Designing a nanobody against a bacterial PhoU domain-containing protein

A lone cysteine sits among the charged residues of a helical site on the target, a bacterial PhoU domain-containing protein. The binder is a 122-residue nanobody. Every structure and binding outcome here comes from computation rather than experiment.

Target sequence: MDPFPFPPDFDELVKTVHAMVDDSLNALVKQDAVLARSVCKADDRVDEINAATYERMQHVIREDPTTVDRAICMISVSRHLERIADQATNIAEDVVFMVEGEIIRHNP

Starting nanobody: QVQLVESGGGSVQPGESLRLSCQASGRISNLHRMAWYRQAPGKQRELVARILSDGITRYGDSAWGRFTISRDNTRNTVYLQMTSLNVEDTAVYYCNGRSTDGDDVKSLRFYWGRGTQVTVSS

A model of the two together, with the target as the first chain:
């Protein structure tokens, strides 16, 4: 069976999320607020790719409706990667807080 | 600088709707990403929805199909319209904003509101 055709920016999505996880943990260990901020910024690119993935899966299905189950699976993978990226971002925000002090959420 | 103030929380019965509002004091146009998060007792904080300055939205799994995020830049406000609420939606809902001066990662700032309680009980 031929592999499902992944668009080029899907590889970028995987690499970006992988780097976000690695960098968030490194930022925690090293208490590196600059690295932590870069993790939060990288989430913007994840958001862009995921929005494009939905549009692309619609196109794939329209070209060949027999792909619908595989396209739905691809959308599900993309959403799982988004959730991983969210957790990396949560760690990164906590690192910034630990390093630079609390100035948010409980601000009187 | 920027302060985020949530409103619209309260107690409702299952199946009812609520609309949350988050008012930003300051220039909302500097907030390229605004979001709603929630945290139930004993659970991790989770993304409910976010919206970029160009209107691109993303929803967490718990909000899919039931909640709608929107922003009104003229009123410096972001909204969360919640429908078909159930007891598992009981949580404190937090408004979140991110701003940056261009592409400089060191200028990235994070803003959090104090949260507004939503309670769904029969």
């Amino acid at each position: 069976m031929d592999p499902f055709p992944f668009p080029p920016d899907f590889d970028e999505l995987v690499k970006t999320v992988h780097a976000m996880v690695d960098d968030s943990l490194n930022a925690l260990v090293k208490q590196d607020a600059v690295l932590a901020r870069s993790v939060c910024k990288a989430d913007d690119r994840v958001d862009e790719i995921n929005a494009a993935t939905y549009e692309r899966m619609q196109h794939v299905i329209r070209e060949d409706p027999t792909t619908v189950d595989r396209a739905i699976c691809m959308i599900s993978v993309s959403r799982h990667l988004e959730r991983i990226a969210d957790q990396a971002t949560n760690i990164a925000e906590d690192v910034v807080f630990m390093v630079e002090g609390e100035i948010i959420r409980h601000n009187p | 600088q920027v302060q985020l103030v949530e409103s619209g929380g309260g107690s409702v019965q299952p199946g009812e709707s609520l609309r949350l509002s988050c008012q930003a004091s300051g220039r909302i146009s500097n907030l390229h990403r605004m979001a709603w998060y929630r945290q139930a007792p004993g659970k991790q904080r989770e993304l409910v929805a976010r919206i970029l300055s160009d209107g691109i939205t993303r929803y967490g799994d718990s909000a899919w199909g039931r909640f709608t995020i929107s922003r009104d830049n003229t009123r410096n406000t972001v909204y969360l319209q919640m429908t078909s609420l159930n007891v598992e939606d009981t949580a404190v809902y937090y408004c979140n904003g991110r701003s940056t001066d261009g592409d400089d990662v060191k200028s990235l700032r994070f803003y959090w509101g104090r949260g507004t309680q939503v309670t769904v009980s029969s």

Numbering runs sequentially along each chain, not by an antibody scheme. All mutations are in the binder. Each mutant is built on and compared with the best design so far, initially the starting nanobody.

1. Does the I56L, R109K mutant hold the target more tightly? Result: Seemingly not; its predicted grip stays similar. In CDR2, either side chain at 56 only grazes target A51. In CDR3, K109 no longer puts a positive charge beside target R37, but binder H32 loses its hydrogen bond to target D44. These changes may offset each other, and the pair is set aside.

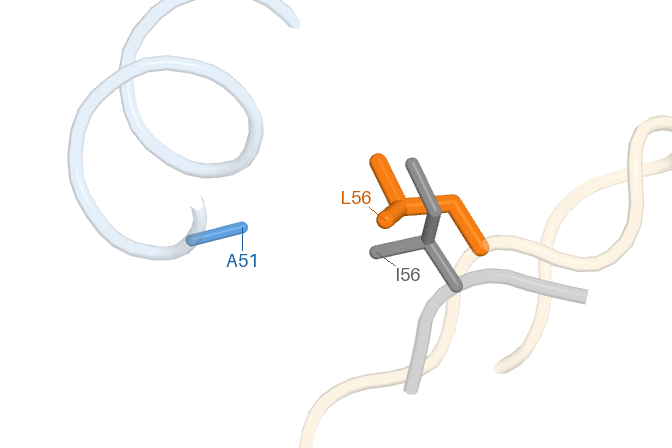
I56L beside target A51, with the old side chain gray, the new one orange and target residues blue. Throughout, dashed lines are the polar contacts of just the one model drawn; the discussion ignores those that don't recur across predictions.

2. If the binder carried F110K, would binding get stronger? Result: No, it is predicted to weaken. F110 in CDR3 rests against target C40, E93 and V96. The mutant cannot be placed reliably, but a charged lysine probably suits this partly nonpolar patch poorly.

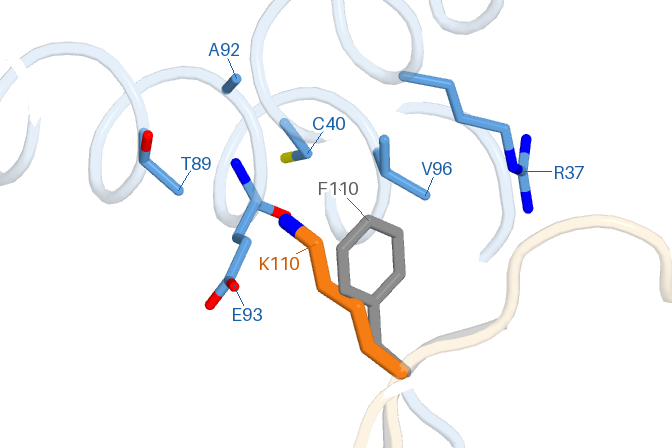
F110K laid onto the earlier pose, near target C40, E93 and V96.

3. What is the expected outcome of L108K? Result: Probably diminished binding. L108 in CDR3 lies against target R37 and hydrogen-bonds to it through the backbone. Lysine would bring like charges together, a plausible cause, though the mutant's binding geometry is uncertain.

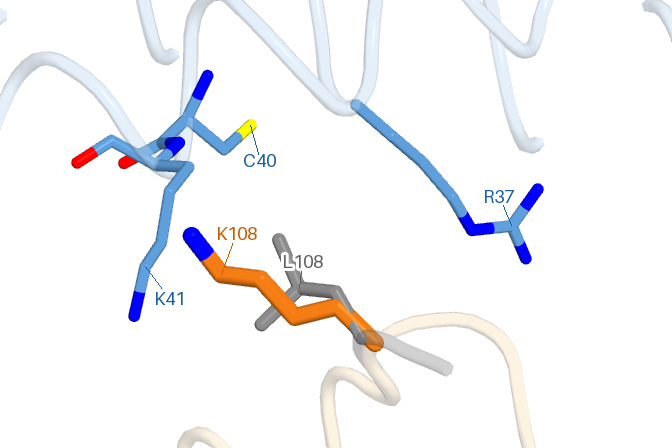
L108K laid onto the earlier pose, near target R37, C40 and K41.

4. Would ordering F110R give a better binder? Result: No, a worse one is predicted. Arginine could in principle pair with target E93, yet no dependable complex emerges. As with lysine, charge seems a poor substitute for a ring against target C40 and V96.

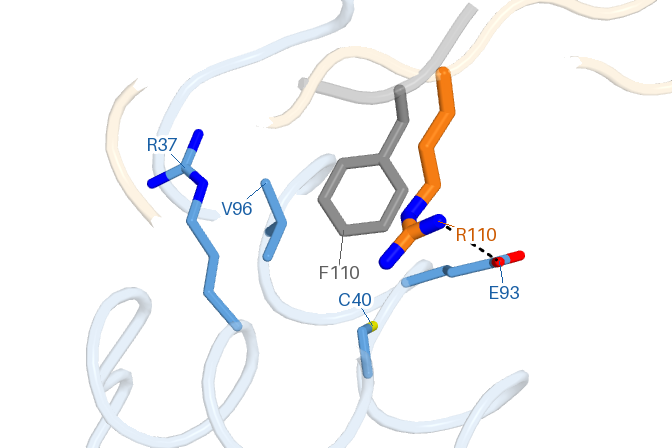
F110R with target R37, C40, E93 and V96.

5. Gain, loss or no change from D103I with F110I? Result: A predicted loss. D103 in CDR3 only brushes target K41, whereas F110 is well packed. Isoleucine is nonpolar but may lack the ring's reach. With two mutations and no reliable placement, neither can be blamed alone.

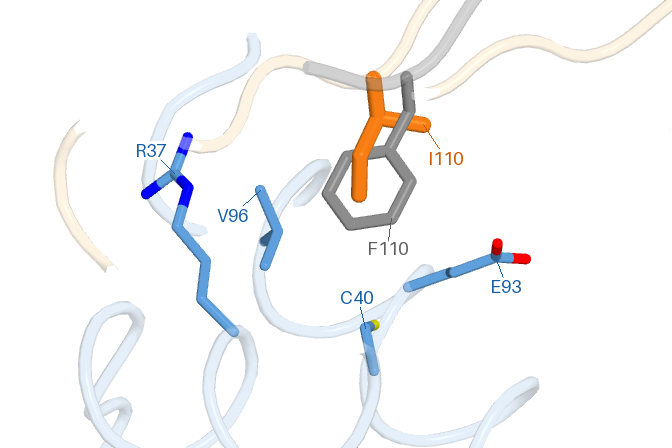
F110I with target R37, C40, E93 and V96.

6. Does the R50Y, G102E mutant hold on more tightly? Result: Seemingly not; its modelled grip loosens. Tyrosine cannot keep the salt bridge between R50 in CDR2 and target D47. G102 in CDR3 hardly reaches target K41, but replacing glycine may restrict the loop. Either could matter, and the new contacts are unresolved.

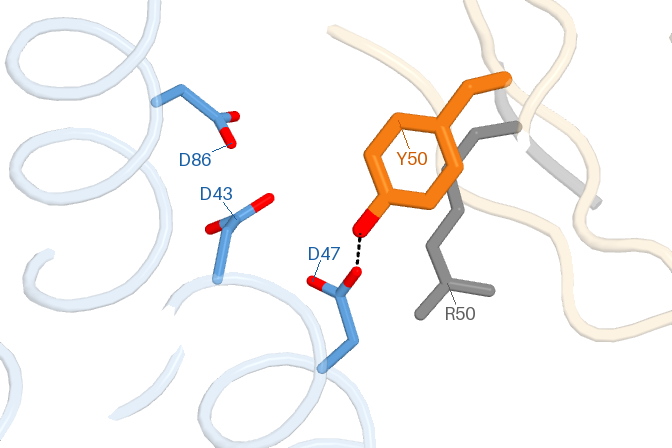
R50Y with target D43, D47 and D86.

7. If the binder carried Y111D, would binding strengthen? Result: No, it is expected to stay about the same. Neither side chain at this CDR3 position makes lasting contact with the target, which probably explains the tolerance. Y111 stays.

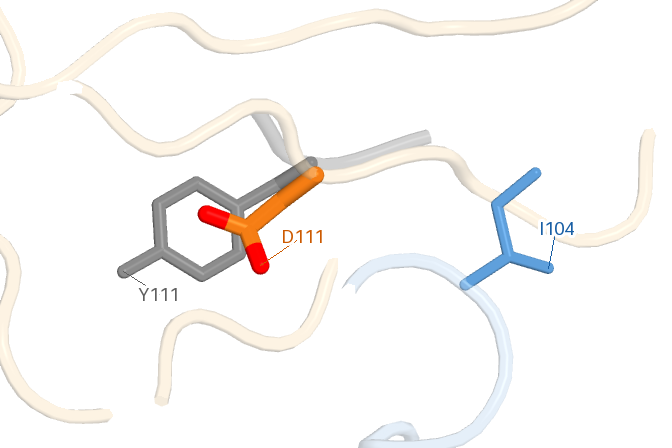
Y111D with target I104.

8. What is the expected outcome of R98Y? Result: Probably weaker binding. R98 in CDR3 hydrogen-bonds to the backbone of target C40 and forms a salt bridge with target E93. The mutant has no trustworthy pose, but a rigid, neutral tyrosine is unlikely to do both jobs.

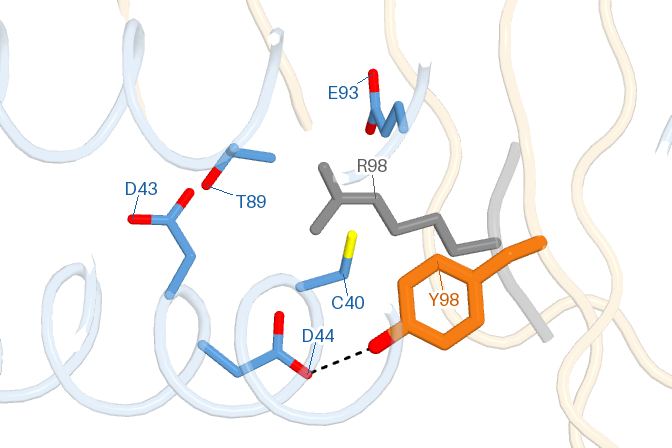
R98Y with target C40, D43, D44 and E93.

9. Would R58I with F110Y make a better binder? Result: No, the prediction is a worse one. Isoleucine removes the charge through which R58 in CDR2 pairs with target D47, E82 and D86. Tyrosine adds a hydroxyl to the ring that meets target C40 and V96. The complex is too uncertain to separate these effects.

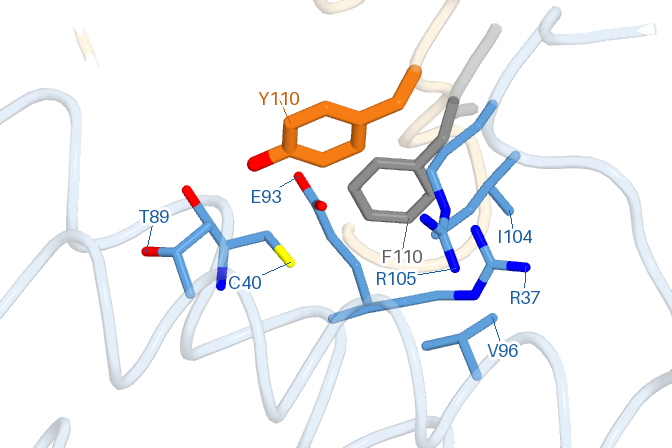
F110Y with target residues including C40, T89, E93 and V96.

10. Gain, loss or no change from I56L with K106R? Result: A predicted gain. In CDR3, K106 only skims target V34 and R37, while R106 settles against V34. L56 still just grazes target A51, and binder H32 again loses its bond to target D44. Mutant 1 also carries I56L without benefit, which points toward K106R without isolating it. Both mutations are carried forward.

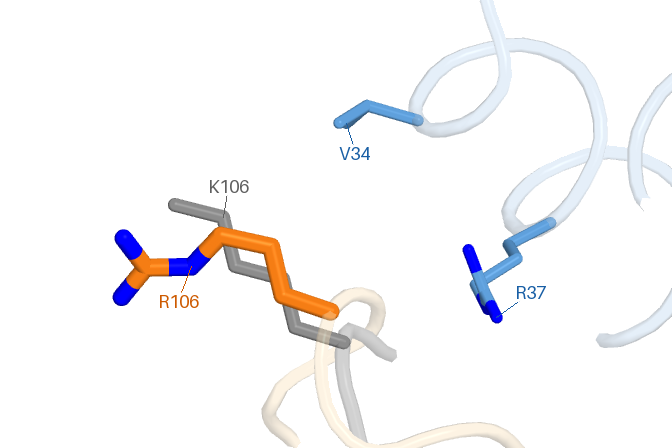
K106R with target V34 and R37.

11. Does the L52I, F110Y mutant grip more tightly? Result: Seemingly not; its predicted grip loosens greatly. L52 in CDR2 has no stable target contact, and the mutant cannot be positioned with confidence. F110Y also appears in mutant 9, suggesting that its hydroxyl is unwelcome near target C40 and V96, although it is not tested alone.

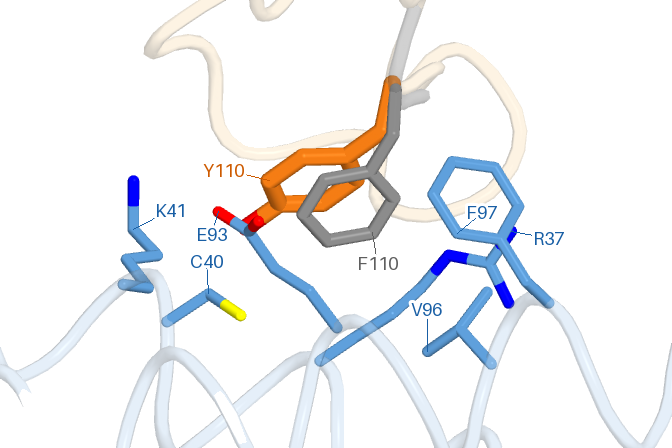
F110Y laid onto the earlier pose, near target C40, E93, V96 and F97.

12. If the binder carried H32Y and R109Y, would binding get stronger? Result: No, computed binding stays about the same. In CDR1, Y32 leans on target D44, which H32 scarcely reaches, and Y109 removes the like charge near target R37. Both look helpful, so the contacts do not explain the flat outcome. Neither is kept.

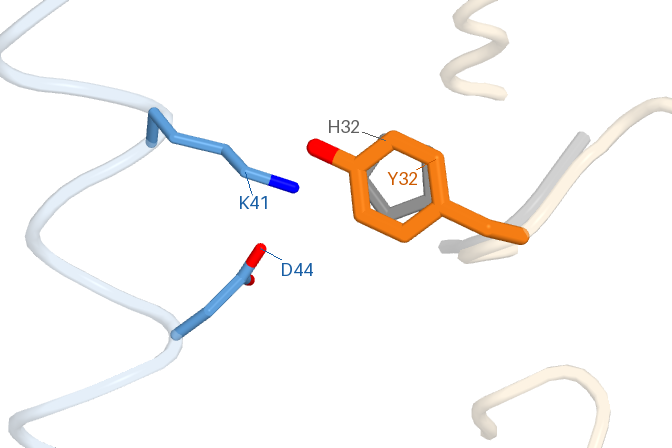
H32Y with target K41 and D44.

13. What is the expected outcome of R58N with R106M? Result: Probably unchanged binding. N58 gives up salt bridges to target D43, D47, E82 and D86, and position 106 shifts from target V34 to R37. Meanwhile binder R33 pairs with target D86, and binder W112 hydrogen-bonds to target E93. These may compensate, suggesting that R58 is replaceable. The pair is not adopted.

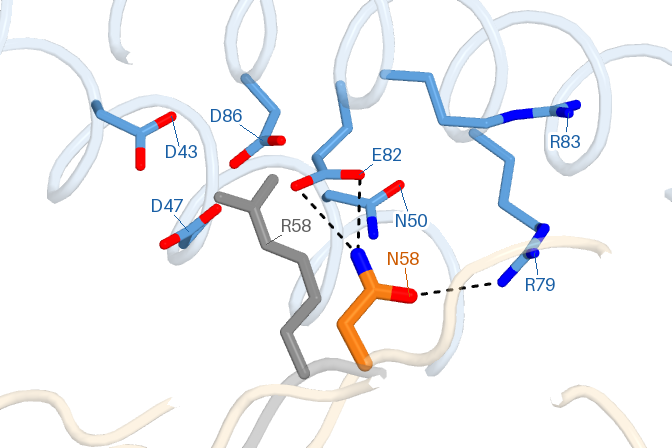
R58N with target residues including D43, D47, E82 and D86.

14. Would ordering R58V with L108M give a better binder? Result: Yes, a far better one is predicted. V58 trades the salt bridges for packing against target D47 and E82. M108 keeps the backbone bond and packing with target R37, and its flexible chain also reaches target C40 and K41. Binder R50 gains salt bridges to target D43 and E82, perhaps taking over from R58, and binder Y37 hydrogen-bonds to target D86. Binder R45 and R98 lose their bridges to target D94 and E93, respectively. Neither mutation earns sole credit, and both are carried forward.

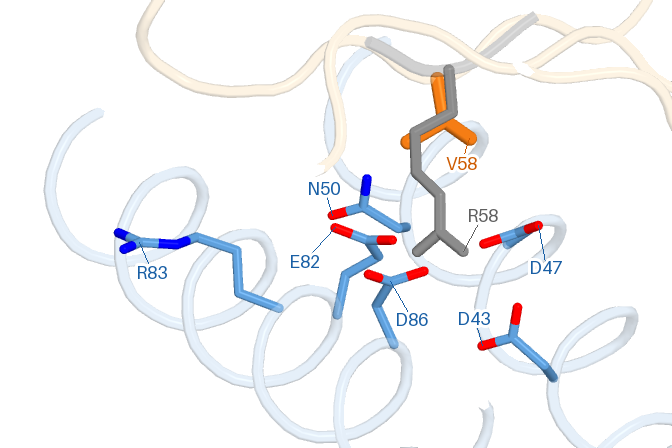
R58V with target residues including D43, D47, E82 and D86.

15. Gain, loss or no change from M108H? Result: A large predicted loss. Histidine retains the backbone bond to target R37 and contact with C40, but no longer packs against R37 or K41. Binder W112 also loses its hold on target E93. Together with L108K, this suggests that position 108 needs a nonpolar chain to lie along the target's basic side chains.

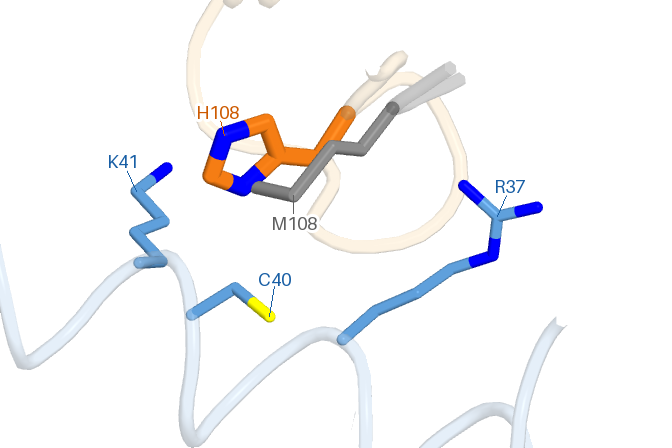
M108H with target R37, C40 and K41.

16. Does the L52Y mutant hold on more tightly? Result: Seemingly yes, according to the prediction. Leucine only brushes target D44 and D47, whereas tyrosine packs against and hydrogen-bonds to both. A ring tipped with a hydrogen-bond donor appears well suited to these carboxylates. Binder R33 also gains a salt bridge to target D47, and binder F110 reaches target F97. L52Y is carried forward.

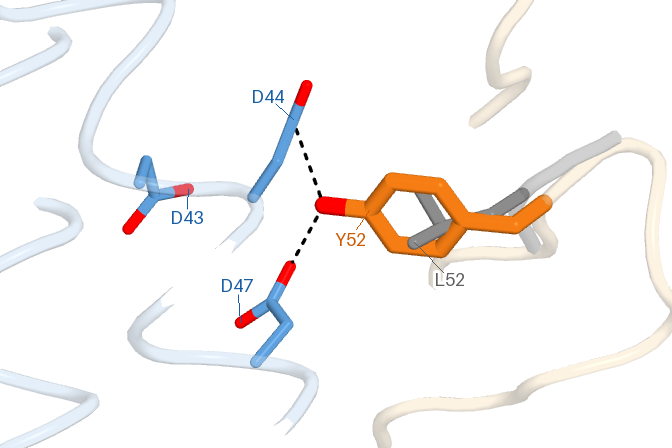
L52Y with target D43, D44 and D47.

17. If the binder carried R50D and L56F, would binding strengthen? Result: No, it is expected to weaken. R50 now pairs with target D43, D47, E82 and D86, and aspartate instead puts negative charge near the first three. F56 keeps leucine's packing on target D47 and A51 and adds E48. Repulsion is the likelier cause, though the mutations are not separated.

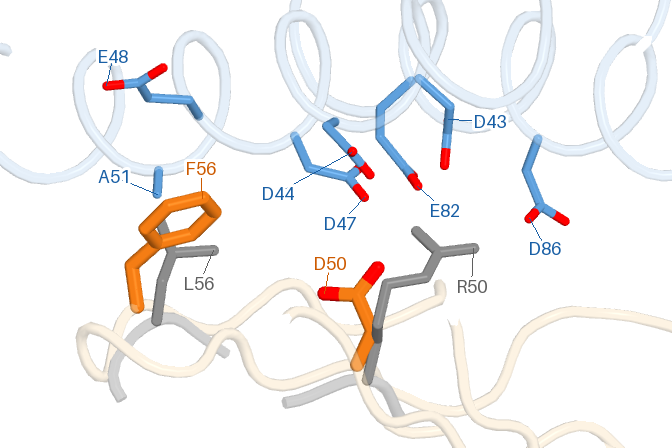
R50D and L56F with target residues including D43, D47, E48, A51 and E82.

18. What is the expected outcome of R50N with V105E? Result: Probably diminished binding. In CDR3, E105 keeps valine's contacts with target R37 and K41 and adds S38. Binder N50 hardly reaches target D47, and binder R33 loses its bridges to target D43, D44 and D47. Losing the positive charge at 50 may be costly even without repulsion, although V105E could contribute.

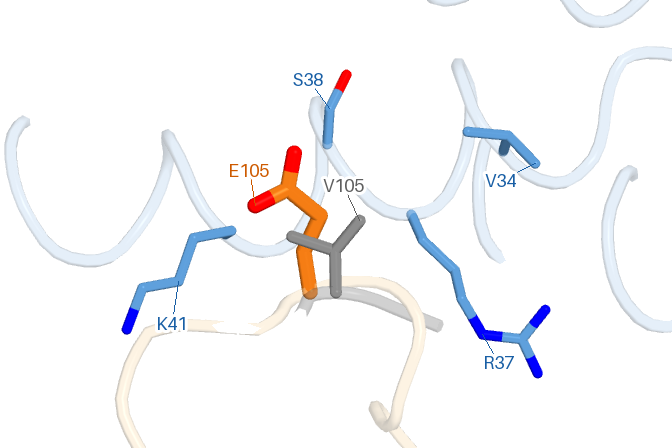
V105E with target V34, R37, S38 and K41.

19. Would R98L make a better binder? Result: No, a worse one is predicted. R98 here bonds to the backbone of target C40 and pairs with target D44, while leucine makes no lasting contact. Binder R33 and R50 also lose some salt bridges. As with R98Y, arginine's reach and charge seem hard to replace.

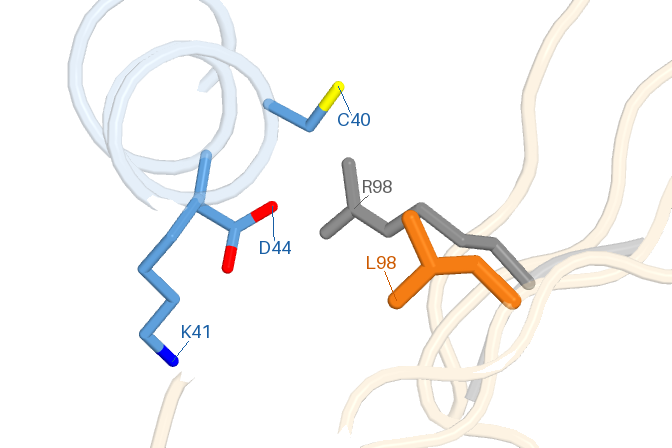
R98L with target C40, K41 and D44.

The best design overall is mutant 16, which carries L52Y, I56L, R58V, K106R and L108M. It is predicted to bind far better than the starting nanobody, with a confidently modelled interface.

Final sequence: QVQLVESGGGSVQPGESLRLSCQASGRISNLHRMAWYRQAPGKQRELVARIYSDGLTVYGDSAWGRFTISRDNTRNTVYLQMTSLNVEDTAVYYCNGRSTDGDDVRSMRFYWGRGTQVTVSS

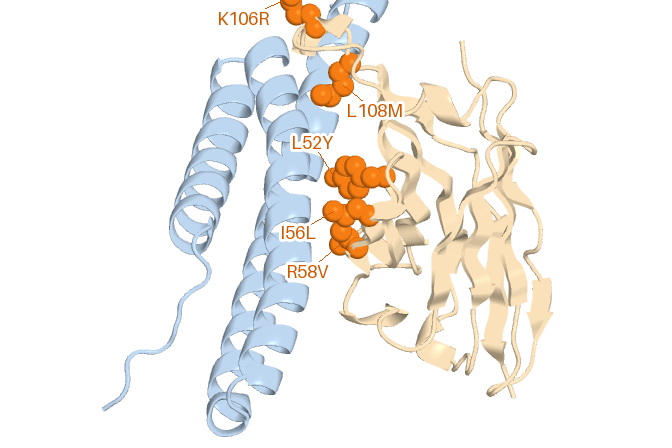
The final complex, with the target pale blue, the binder pale orange and side chains that differ from the start as orange spheres.

Against the target's acidic patch of D43, D44, D47, E82 and D86, the predictions favor binder arginines at 50 and 98, supported by R33, and a hydrogen-bonding tyrosine at 52. Not every position facing these acids needs a charge, since a compact valine serves at 58 in combination with M108.

Around target C40, they favor nonpolar CDR3 side chains: methionine at 108 along target R37 and K41, and phenylalanine at 110 against target E93, V96 and F97. Binder R106 adds packing on target V34. In the framework, binder Y37 meets target D86, D61 pairs with target R79 and R83, and W112 contacts target E93 and F97, though no mutant tests these roles.

The predictions argue against lysine or histidine at 108, a positive charge or probably other replacements at 110, and giving up arginine at 98 or, less certainly, at 50. Positions 109 and 111 appear tolerant of change, but the substitutions tried there bring no predicted gain.